Minibinder changes against a bacterial phosphotyrosine protein phosphatase I domain

Target sequence: MNLLAEKHPRRVLVICTGNSCRSQMAQGLINHDLHNMWVAESAGVIASGVNPRAIQVLTELGIDITHHTSKTIDAVIDQPFDLVVTVCDYAKQVCPVFPRAEATYHMPFTDPVFATDLPDDLALPAFREVRDQIRQQLIPFLRDHPQNK

Starting binder sequence: GRPATATGGTPAERAEWRRKRERKRVAYIWEHGYYEDLYEKYAEIVREFKRLVREDPRNARKHRRYVRKFERYMRENARRIREVERLMEELARQ

The predicted pose of the binder on its target:
Amino acid sequence: MNLLAEKHPRRVLVICTGNSCRSQMAQGLINHDLHNMWVAESAGVIASGVNPRAIQVLTELGIDITHHTSKTIDAVIDQPFDLVVTVCDYAKQVCPVFPRAEATYHMPFTDPVFATDLPDDLALPAFREVRDQIRQQLIPFLRDHPQNK
Amino acid sequence: GRPATATGGTPAERAEWRRKRERKRVAYIWEHGYYEDLYEKYAEIVREFKRLVREDPRNARKHRRYVRKFERYMRENARRIREVERLMEELARQ
Repeated sequence: MNLLAEKHPRRVLVICTGNSCRSQMAQGLINHDLHNMWVAESAGVIASGVNPRAIQVLTELGIDITHHTSKTIDAVIDQPFDLVVTVCDYAKQVCPVFPRAEATYHMPFTDPVFATDLPDDLALPAFREVRDQIRQQLIPFLRDHPQNK
Repeated sequence: GRPATATGGTPAERAEWRRKRERKRVAYIWEHGYYEDLYEKYAEIVREFKRLVREDPRNARKHRRYVRKFERYMRENARRIREVERLMEELARQ
């Protein structure tokens, strides 16, 4: 019997400004690395479209987010989340109250969006750095996050 | 508080809630300068490629193409800034 398959995974919402880069990469990384512990969703203050460089650098890790959508907070406001994580200062300031969330945390990362249309040898390192920061900081935070009982 | 949500309440209440949310979103974009921050990032990129035109003349044509591309992005973001300003003025009358 797989004991992890009998638990209800907790739901986490990751919010950034555009829902194009950081929160999209975070959603993909969480659902891949922590698939039996967390189900991740993402949203933004605005919906700027899923950034092709974010798709590209996750594909390098074997993580497919081509099915992701870019959406505003309003699209997810009624969903039950156990945790909310804002990943830019702007999202922290404008994040609404999610009444079923036990907490809202702030873990900021640099927005790589400006590098999207630079040459590959400049754009890809910028997106990889943010992807790797998210994986090194947010993933262990969620893995080790205590369950309320 | 907890106003009517996107799935709760009457259609009129949901529409009112969405309008209030959109107003807050536009106001926060304007107050925090989201498009202004992008404009400044693109301006920095333009300055760096203009420097490379001078310092790497063998590739100057390539560098000038990037200058033109990011100057276009600056103009697009300047337009978005003005659009947000107009929306903020319109919302303030309500």

The target was a bacterial phosphotyrosine protein phosphatase I domain-containing protein, and the binder was a 94-residue minibinder. At the start, the binder's first helix ran past the target's Asp74, Val45, Ile46, Thr17, Tyr90, Gln93 and Val94 and on to Phe114. Its two helices together met a target loop carrying Asp117, Leu118 and Pro119. All structures and outcomes here are model predictions, untested by experiment. Each mutant was made from, and compared with, the best design so far, called the reference.

The first mutant was K69A, in the second helix, where the lysine grazed the target's Asp117. Honestly, it looked like a step backward in the prediction, and the binder could not be placed reliably. A positive charge near the aspartate may have helped even without close contact.

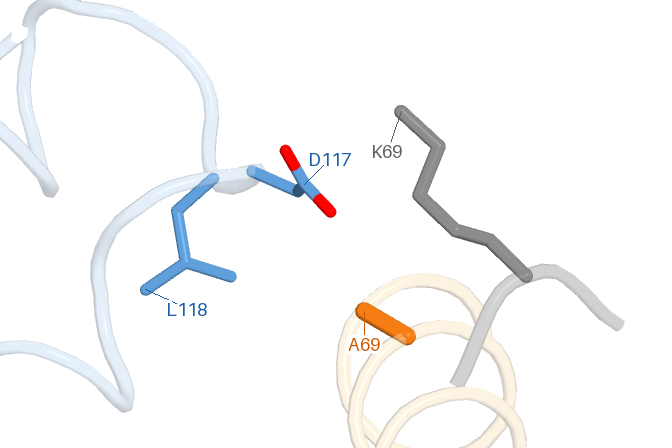
K69A is shown near target Asp117 and Leu118, with the old side chain gray, the new one orange and target residues blue. Throughout, dashed lines are the polar contacts of just the one model drawn; only those that persist from model to model count as bonds in the text.

R25K and K41L came together in the first helix. Arg25 had hydrogen-bonded to the target's Val45 backbone and rested against Val45 and Ile46, while Lys41 lay against the target's Phe114. Compared with the reference, the pair was predicted to reduce affinity. No dependable complex emerged. Lysine has fewer hydrogen-bond donors than arginine, and leucine lacks lysine's reach and charge, so either change could have been responsible.

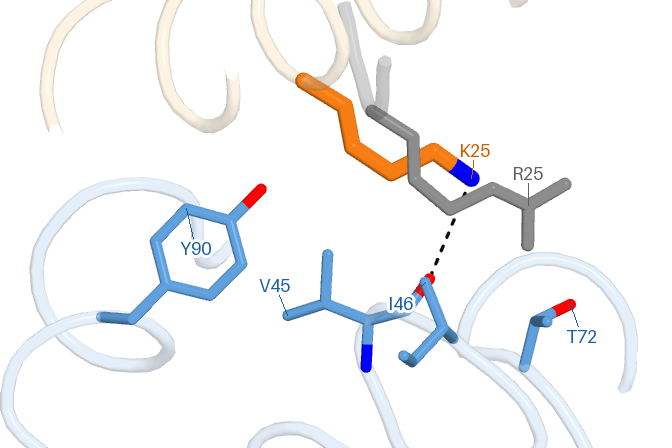
R25K is shown with target Val45, Ile46, Thr72 and Tyr90.

Consider T5N with Y42N. Thr5, in the binder's opening loop, had brushed the target's Asp78, and Tyr42, in the first helix, had leaned on its Phe114. This mutant tended to worsen predicted binding, and its position on the target was uncertain. Losing an aromatic ring beside Phe114 was a plausible cause, though the two changes were not separated.

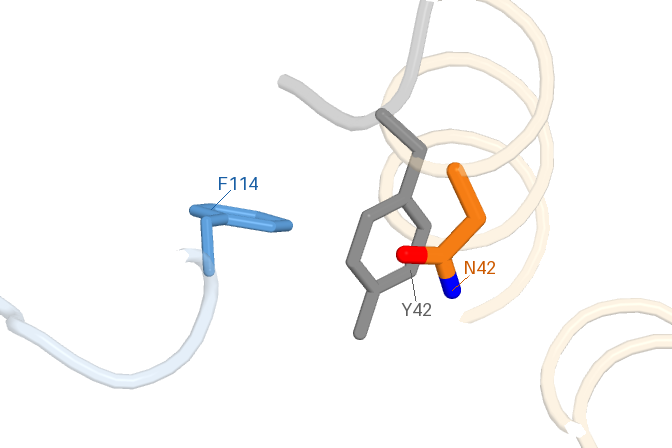
Y42N is shown beside target Phe114.

Y42F kept the ring that met the target's Phe114 and removed only the hydroxyl. With this change, the target was expected to find the binder a looser partner. Again the model settled on no clear arrangement. A ring alone was apparently not enough, although the hydroxyl had no identified partner on the target to explain why.

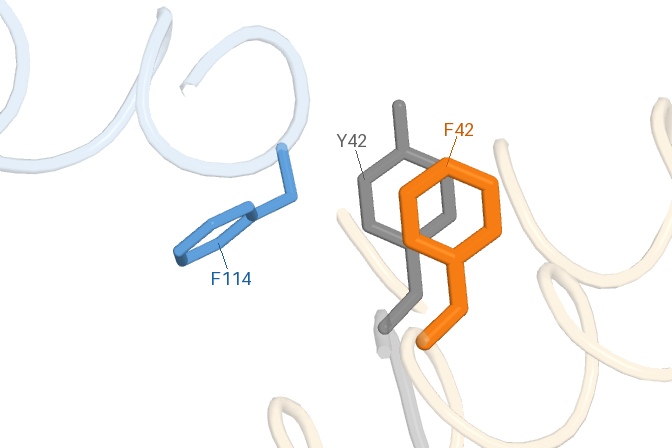
Y42F, overlaid on the reference pose, is shown with target Phe114.

Y73H altered a second-helix tyrosine that had both hydrogen-bonded to and pressed against the target's Asp117. It seemed to enhance predicted affinity greatly, and the mutant became the reference. His73 kept the hydrogen bond without the packing, and the binder shifted on the target. Its Trp30 now met the target's Tyr90, and its Glu31 met Ile46. Meanwhile, binder Arg21 lost a salt bridge to Asp74, and Arg25 stopped packing against Val45 and Ile46. The shorter side chain may have satisfied the aspartate while letting the first helix settle more favorably.

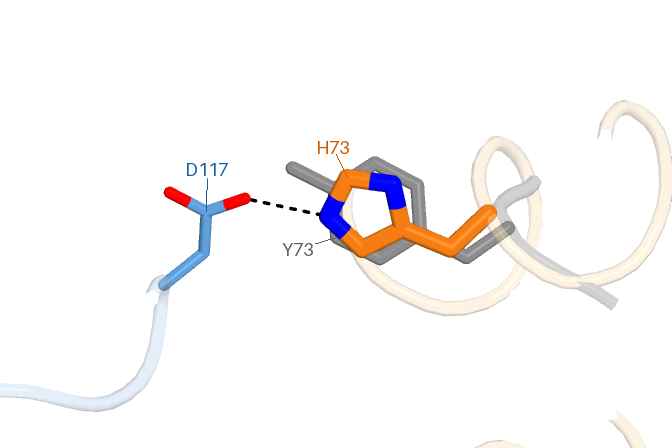
Y73H is shown with target Asp117.

E31P replaced the first-helix glutamate that now rested on the target's Ile46. Honestly, the modelled mutant looked like a setback. The binder moved, and Pro31 made no consistent contact with the target. Proline lacks both glutamate's reach and the backbone NH that a helix uses for hydrogen bonding, so it may have disturbed the local structure as well as the contact.

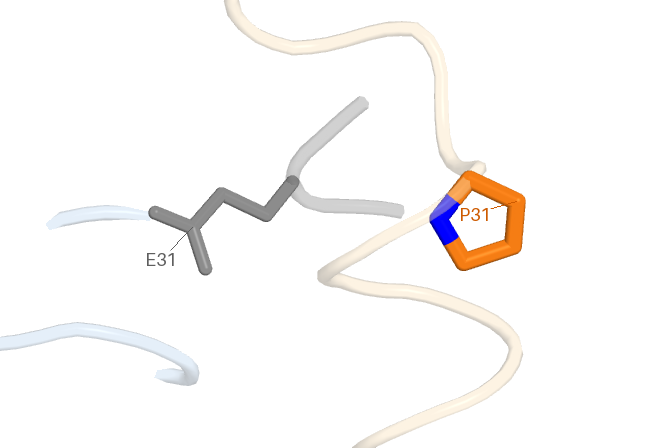
E31P is shown with the old binder overlaid on the new pose and no target residue near enough to draw.

I45L changed a first-helix isoleucine that lightly touched the target's Phe114 and Leu118. Compared with the reference, it was predicted to reduce affinity sharply, and no trustworthy placement was found. Such light contacts hardly explained so large a loss. Leucine has the same volume but branches farther from the backbone, which may have upset the fit within the binder or against the target.

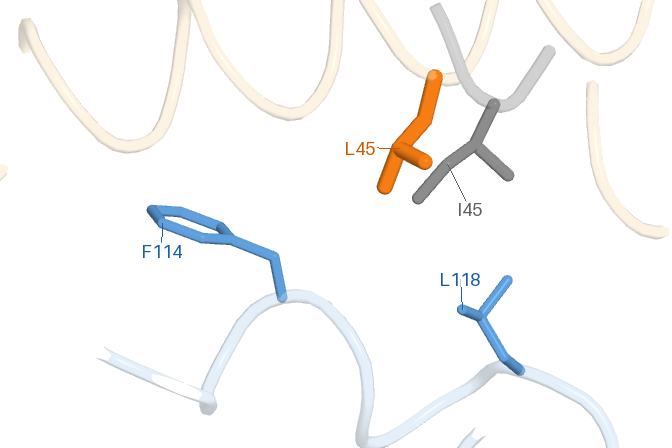
I45L is shown with target Phe114 and Leu118.

Consider K41M, at the first-helix lysine lying against the target's Phe114. It tended to make predicted binding much worse, leaving the binding mode unresolved. Methionine offers a similarly long, flexible chain without the charge. That suggested the amino group mattered, perhaps through attraction to the aromatic ring or to this acidic part of the target. The earlier mutant containing K41L fitted the same reading.

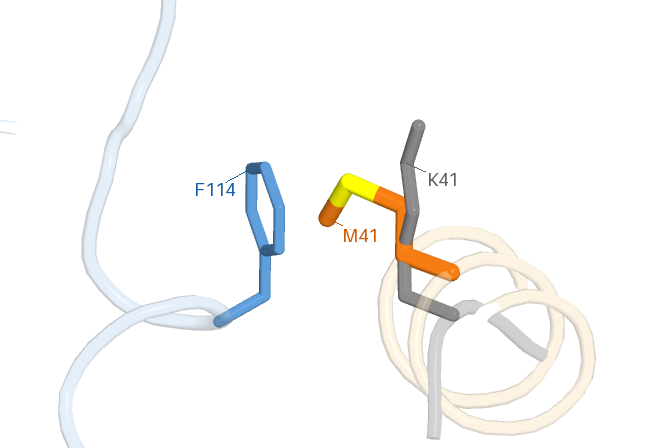
K41M is shown beside target Phe114.

W30S and Y66F were tried together. Trp30, in the first helix, had covered the target's Tyr90 and Val94, and Tyr66, in the second, had sat against Leu118 and Pro119. With both changes, the target was expected to find the binder a tighter partner, and this mutant became the reference. Ser30 stayed against Tyr90 and hydrogen-bonded to its backbone and to Gln93, while Phe66 kept the tyrosine's contacts. The binder also gained a hydrogen bond from the Gly33 backbone to Tyr90, and packing of Tyr34 against Tyr90 and Leu38 against Val113. Removing the bulky tryptophan may have let the helix approach more closely, but neither change was tested alone at this step.

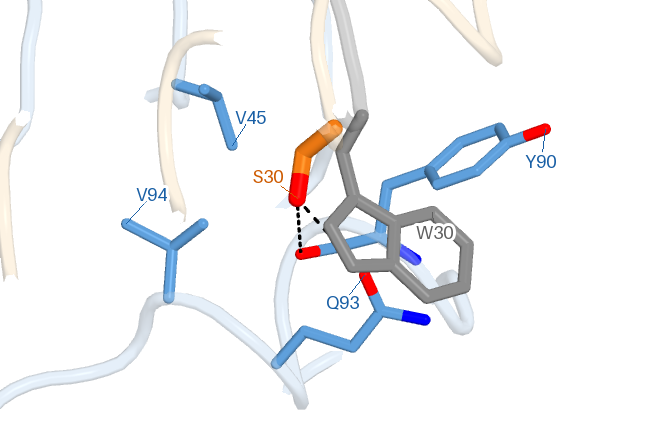
W30S is shown with target Val45, Tyr90, Gln93 and Val94.

V26S and Y34N made two first-helix side chains smaller and more polar. Val26 had touched the target's Gln93 and Val94, and Tyr34 had spanned Thr17, Ile46 and Tyr90. The pair seemed to diminish predicted affinity severely, and the model gave no firm complex. Both changes removed nonpolar surface, and asparagine probably could not bridge the same target residues, but the share of each was unknown.

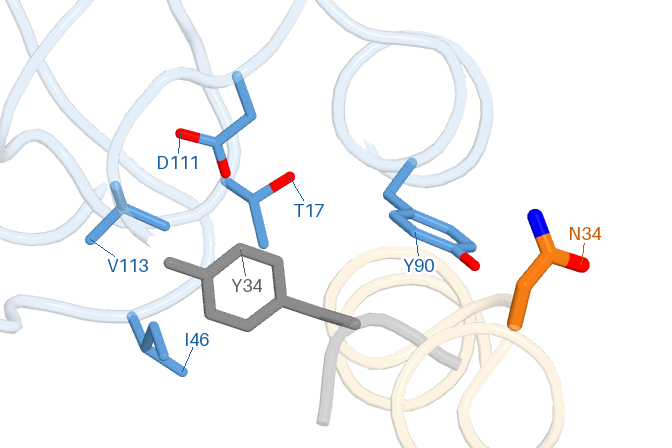
Y34N, overlaid on the reference pose, is shown with target Thr17, Ile46, Tyr90, Asp111 and Val113.

D37F and L38W put large rings at neighboring first-helix positions. Asp37 had sat against the target's Tyr90 and hydrogen-bonded to it, while Leu38 had nestled against Val113 and Phe114. Honestly, the prediction looked like a long step backward, with no reliable docking. Phenylalanine could not replace the aspartate's hydrogen bond, and tryptophan may have crowded the leucine's space. Either might have been enough.

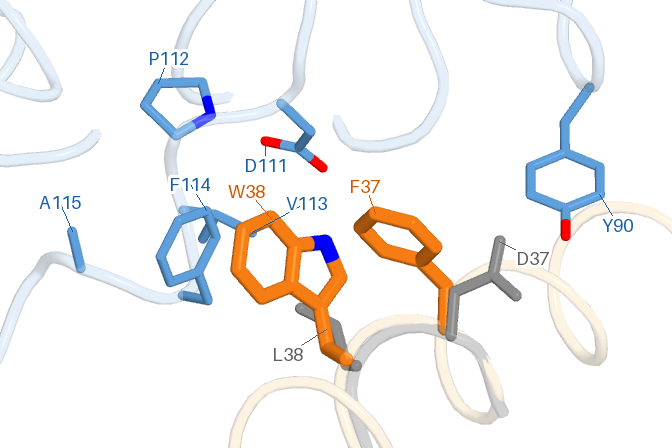
D37F and L38W, overlaid on the reference pose, are shown with target Tyr90, Asp111, Pro112, Val113, Phe114 and Ala115.

V26L lengthened the first-helix side chain that met the target's Gln93 and Val94. Compared with the reference, it was predicted to enhance affinity, and it was carried forward. Leu26 only skimmed those two residues, and the binder's Ser30 lost its hydrogen bond to Gln93, so the contacts did not explain the gain. Leucine generally favors a helix more than valine does, which may have steadied this stretch.

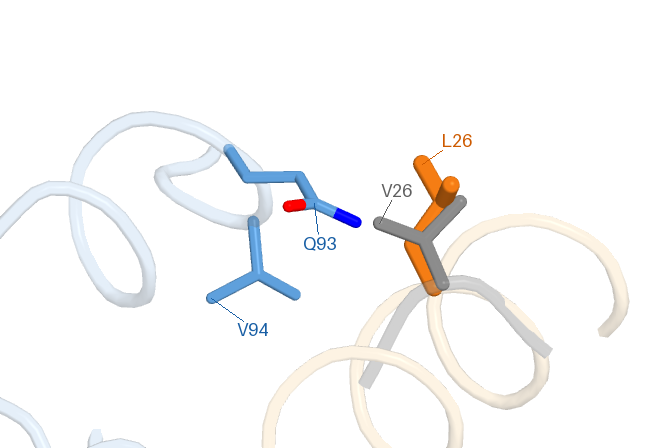
V26L is shown with target Gln93 and Val94.

Consider F66W with F70L, both in the second helix. Phe66 had rested on the target's Leu118 and Pro119, and Phe70 on Asp117 and Leu118. Together they tended to worsen predicted binding greatly. Trp66 kept the old contacts and reached Asp117 too, while Leu70 touched only Leu118. Elsewhere, binder Arg23 met the target's Val97, Ser30 met Val45, and Ile45 met Phe114. The added contacts did not make a better design, perhaps because enlarging one ring and removing the other spoiled the fit around the loop.

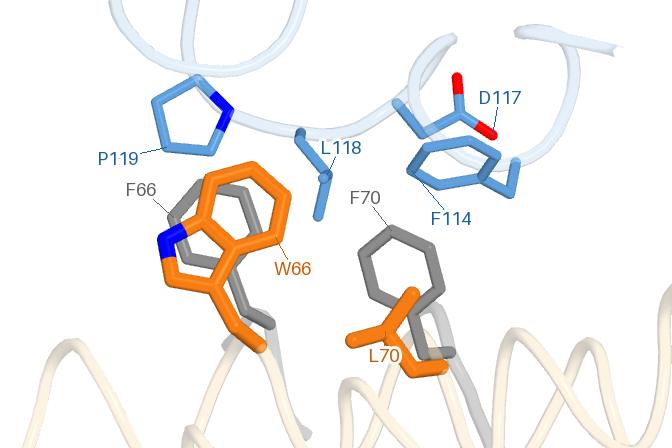
F66W and F70L are shown with target Phe114, Asp117, Leu118 and Pro119.

S30W restored the original tryptophan in place of the serine that touched the target's Tyr90 and hydrogen-bonded to its backbone. The target was expected to find this mutant a far looser partner, and no convincing pose was obtained. Tryptophan had been accommodated in earlier references, but with Leu26 and Phe66 present, serine was clearly preferred. Its small size and hydroxyl probably suited the close approach to Tyr90.

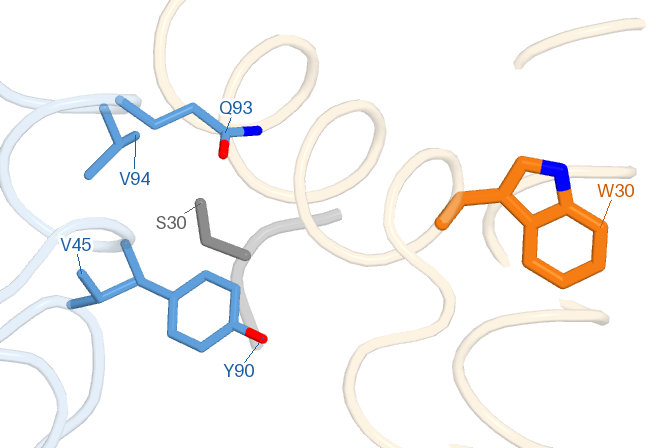
S30W, overlaid on the reference pose, is shown with target Val45, Tyr90, Gln93 and Val94.

E31M swapped the first-helix glutamate beside the target's Ile46 for an uncharged residue of similar length. It seemed to diminish predicted affinity markedly. Met31, like Pro31 before it, held no lasting contact with the target. Since methionine suits helices, backbone disruption could not account for both results. The carboxylate may have helped position this segment, though the contacts did not show how.

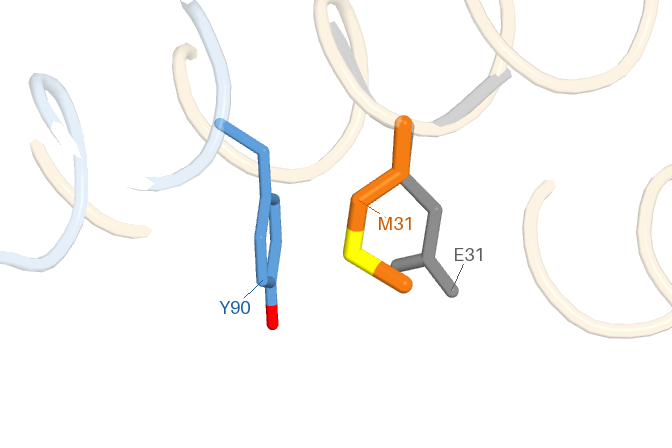
E31M is shown with target Tyr90, with the old binder overlaid on the new pose.

G33P was paired with F66Y. Gly33, in the first helix, had hydrogen-bonded through its backbone to the target's Tyr90, and Phe66 had lain against Leu118 and Pro119. Honestly, the modelled mutant looked like a major step backward, and its placement was unreliable. Tyr66 had made those same contacts in earlier references, so suspicion fell more on the proline, which restricts the backbone and adds bulk where glycine has none. The pairing left this unproven.

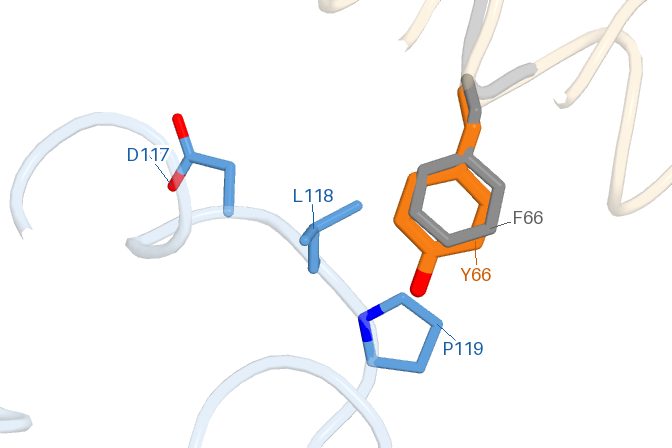
F66Y is shown with target Asp117, Leu118 and Pro119.

Y42F was tried again in the updated reference, where Tyr42 still leaned on the target's Phe114. Compared with that reference, it was predicted to reduce affinity substantially, once more without a well-defined complex. The same direction in two backgrounds suggested a real role for the hydroxyl in the model, possibly within the binder, but the target contacts did not reveal it.

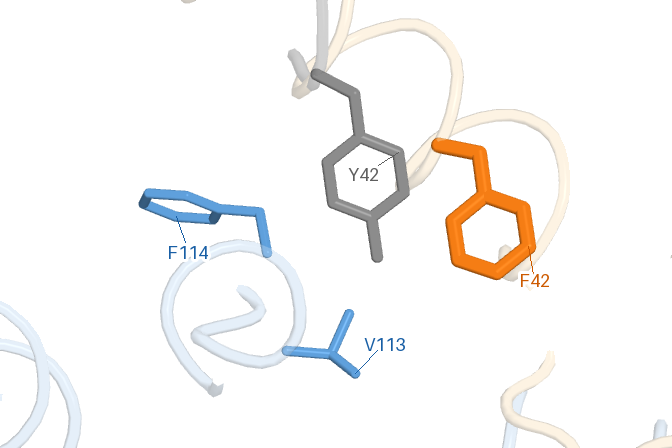
Y42F, overlaid on the reference pose, is shown with target Val113 and Phe114.

The best design overall carried V26L, W30S, Y66F and Y73H. It was predicted to be far better than the starting binder, and its interface was modelled with confidence.

Final binder sequence: GRPATATGGTPAERAEWRRKRERKRLAYISEHGYYEDLYEKYAEIVREFKRLVREDPRNARKHRRFVRKFERHMRENARRIREVERLMEELARQ

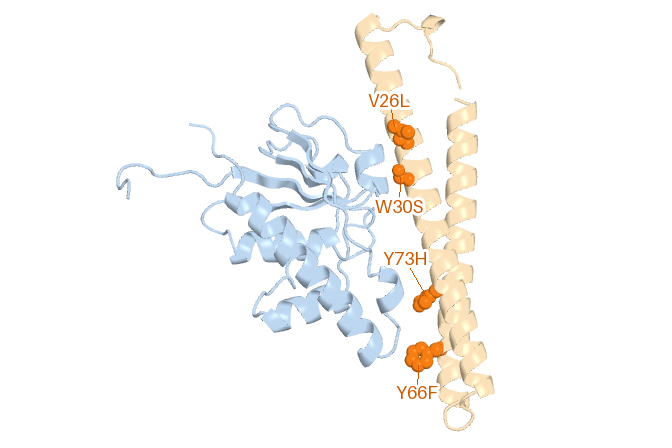
The whole final complex is shown with the target pale blue, the binder pale orange and the side chains that differ from the start as orange spheres.

The predictions favored a close, partly polar fit around the target's Tyr90. On the binder, that meant a small hydrogen-bonding serine at 30, glycine at 33 and aspartate at 37, with leucine preferred to valine nearby at 26. Binder Glu31 and Tyr35 met the target's Ile46, while the broad ring of Tyr34 spanned Thr17, Ile46 and Tyr90 and hydrogen-bonded to Asp111. Around the target's Val113 and Phe114, the favored binder residues were a medium-sized leucine at 38, a charged lysine at 41 and tyrosine, hydroxyl included, at 42. The target's Leu118 and Pro119 were best served by a nonpolar cluster of binder Ile45, Phe49, Phe66 and Phe70, and its Asp117 by a compact hydrogen-bonding histidine at 73.

The predictions argued against tryptophan at binder position 30, proline or methionine at 31, uncharged replacements for Lys41, and even the conservative changes Y42F and I45L. K69A was also disfavored in the starting design. Proline at 33, asparagine at 34, large rings at 37 and 38, and resized side chains at 66 and 70 fared badly too, but only in paired changes, so those warnings were less certain.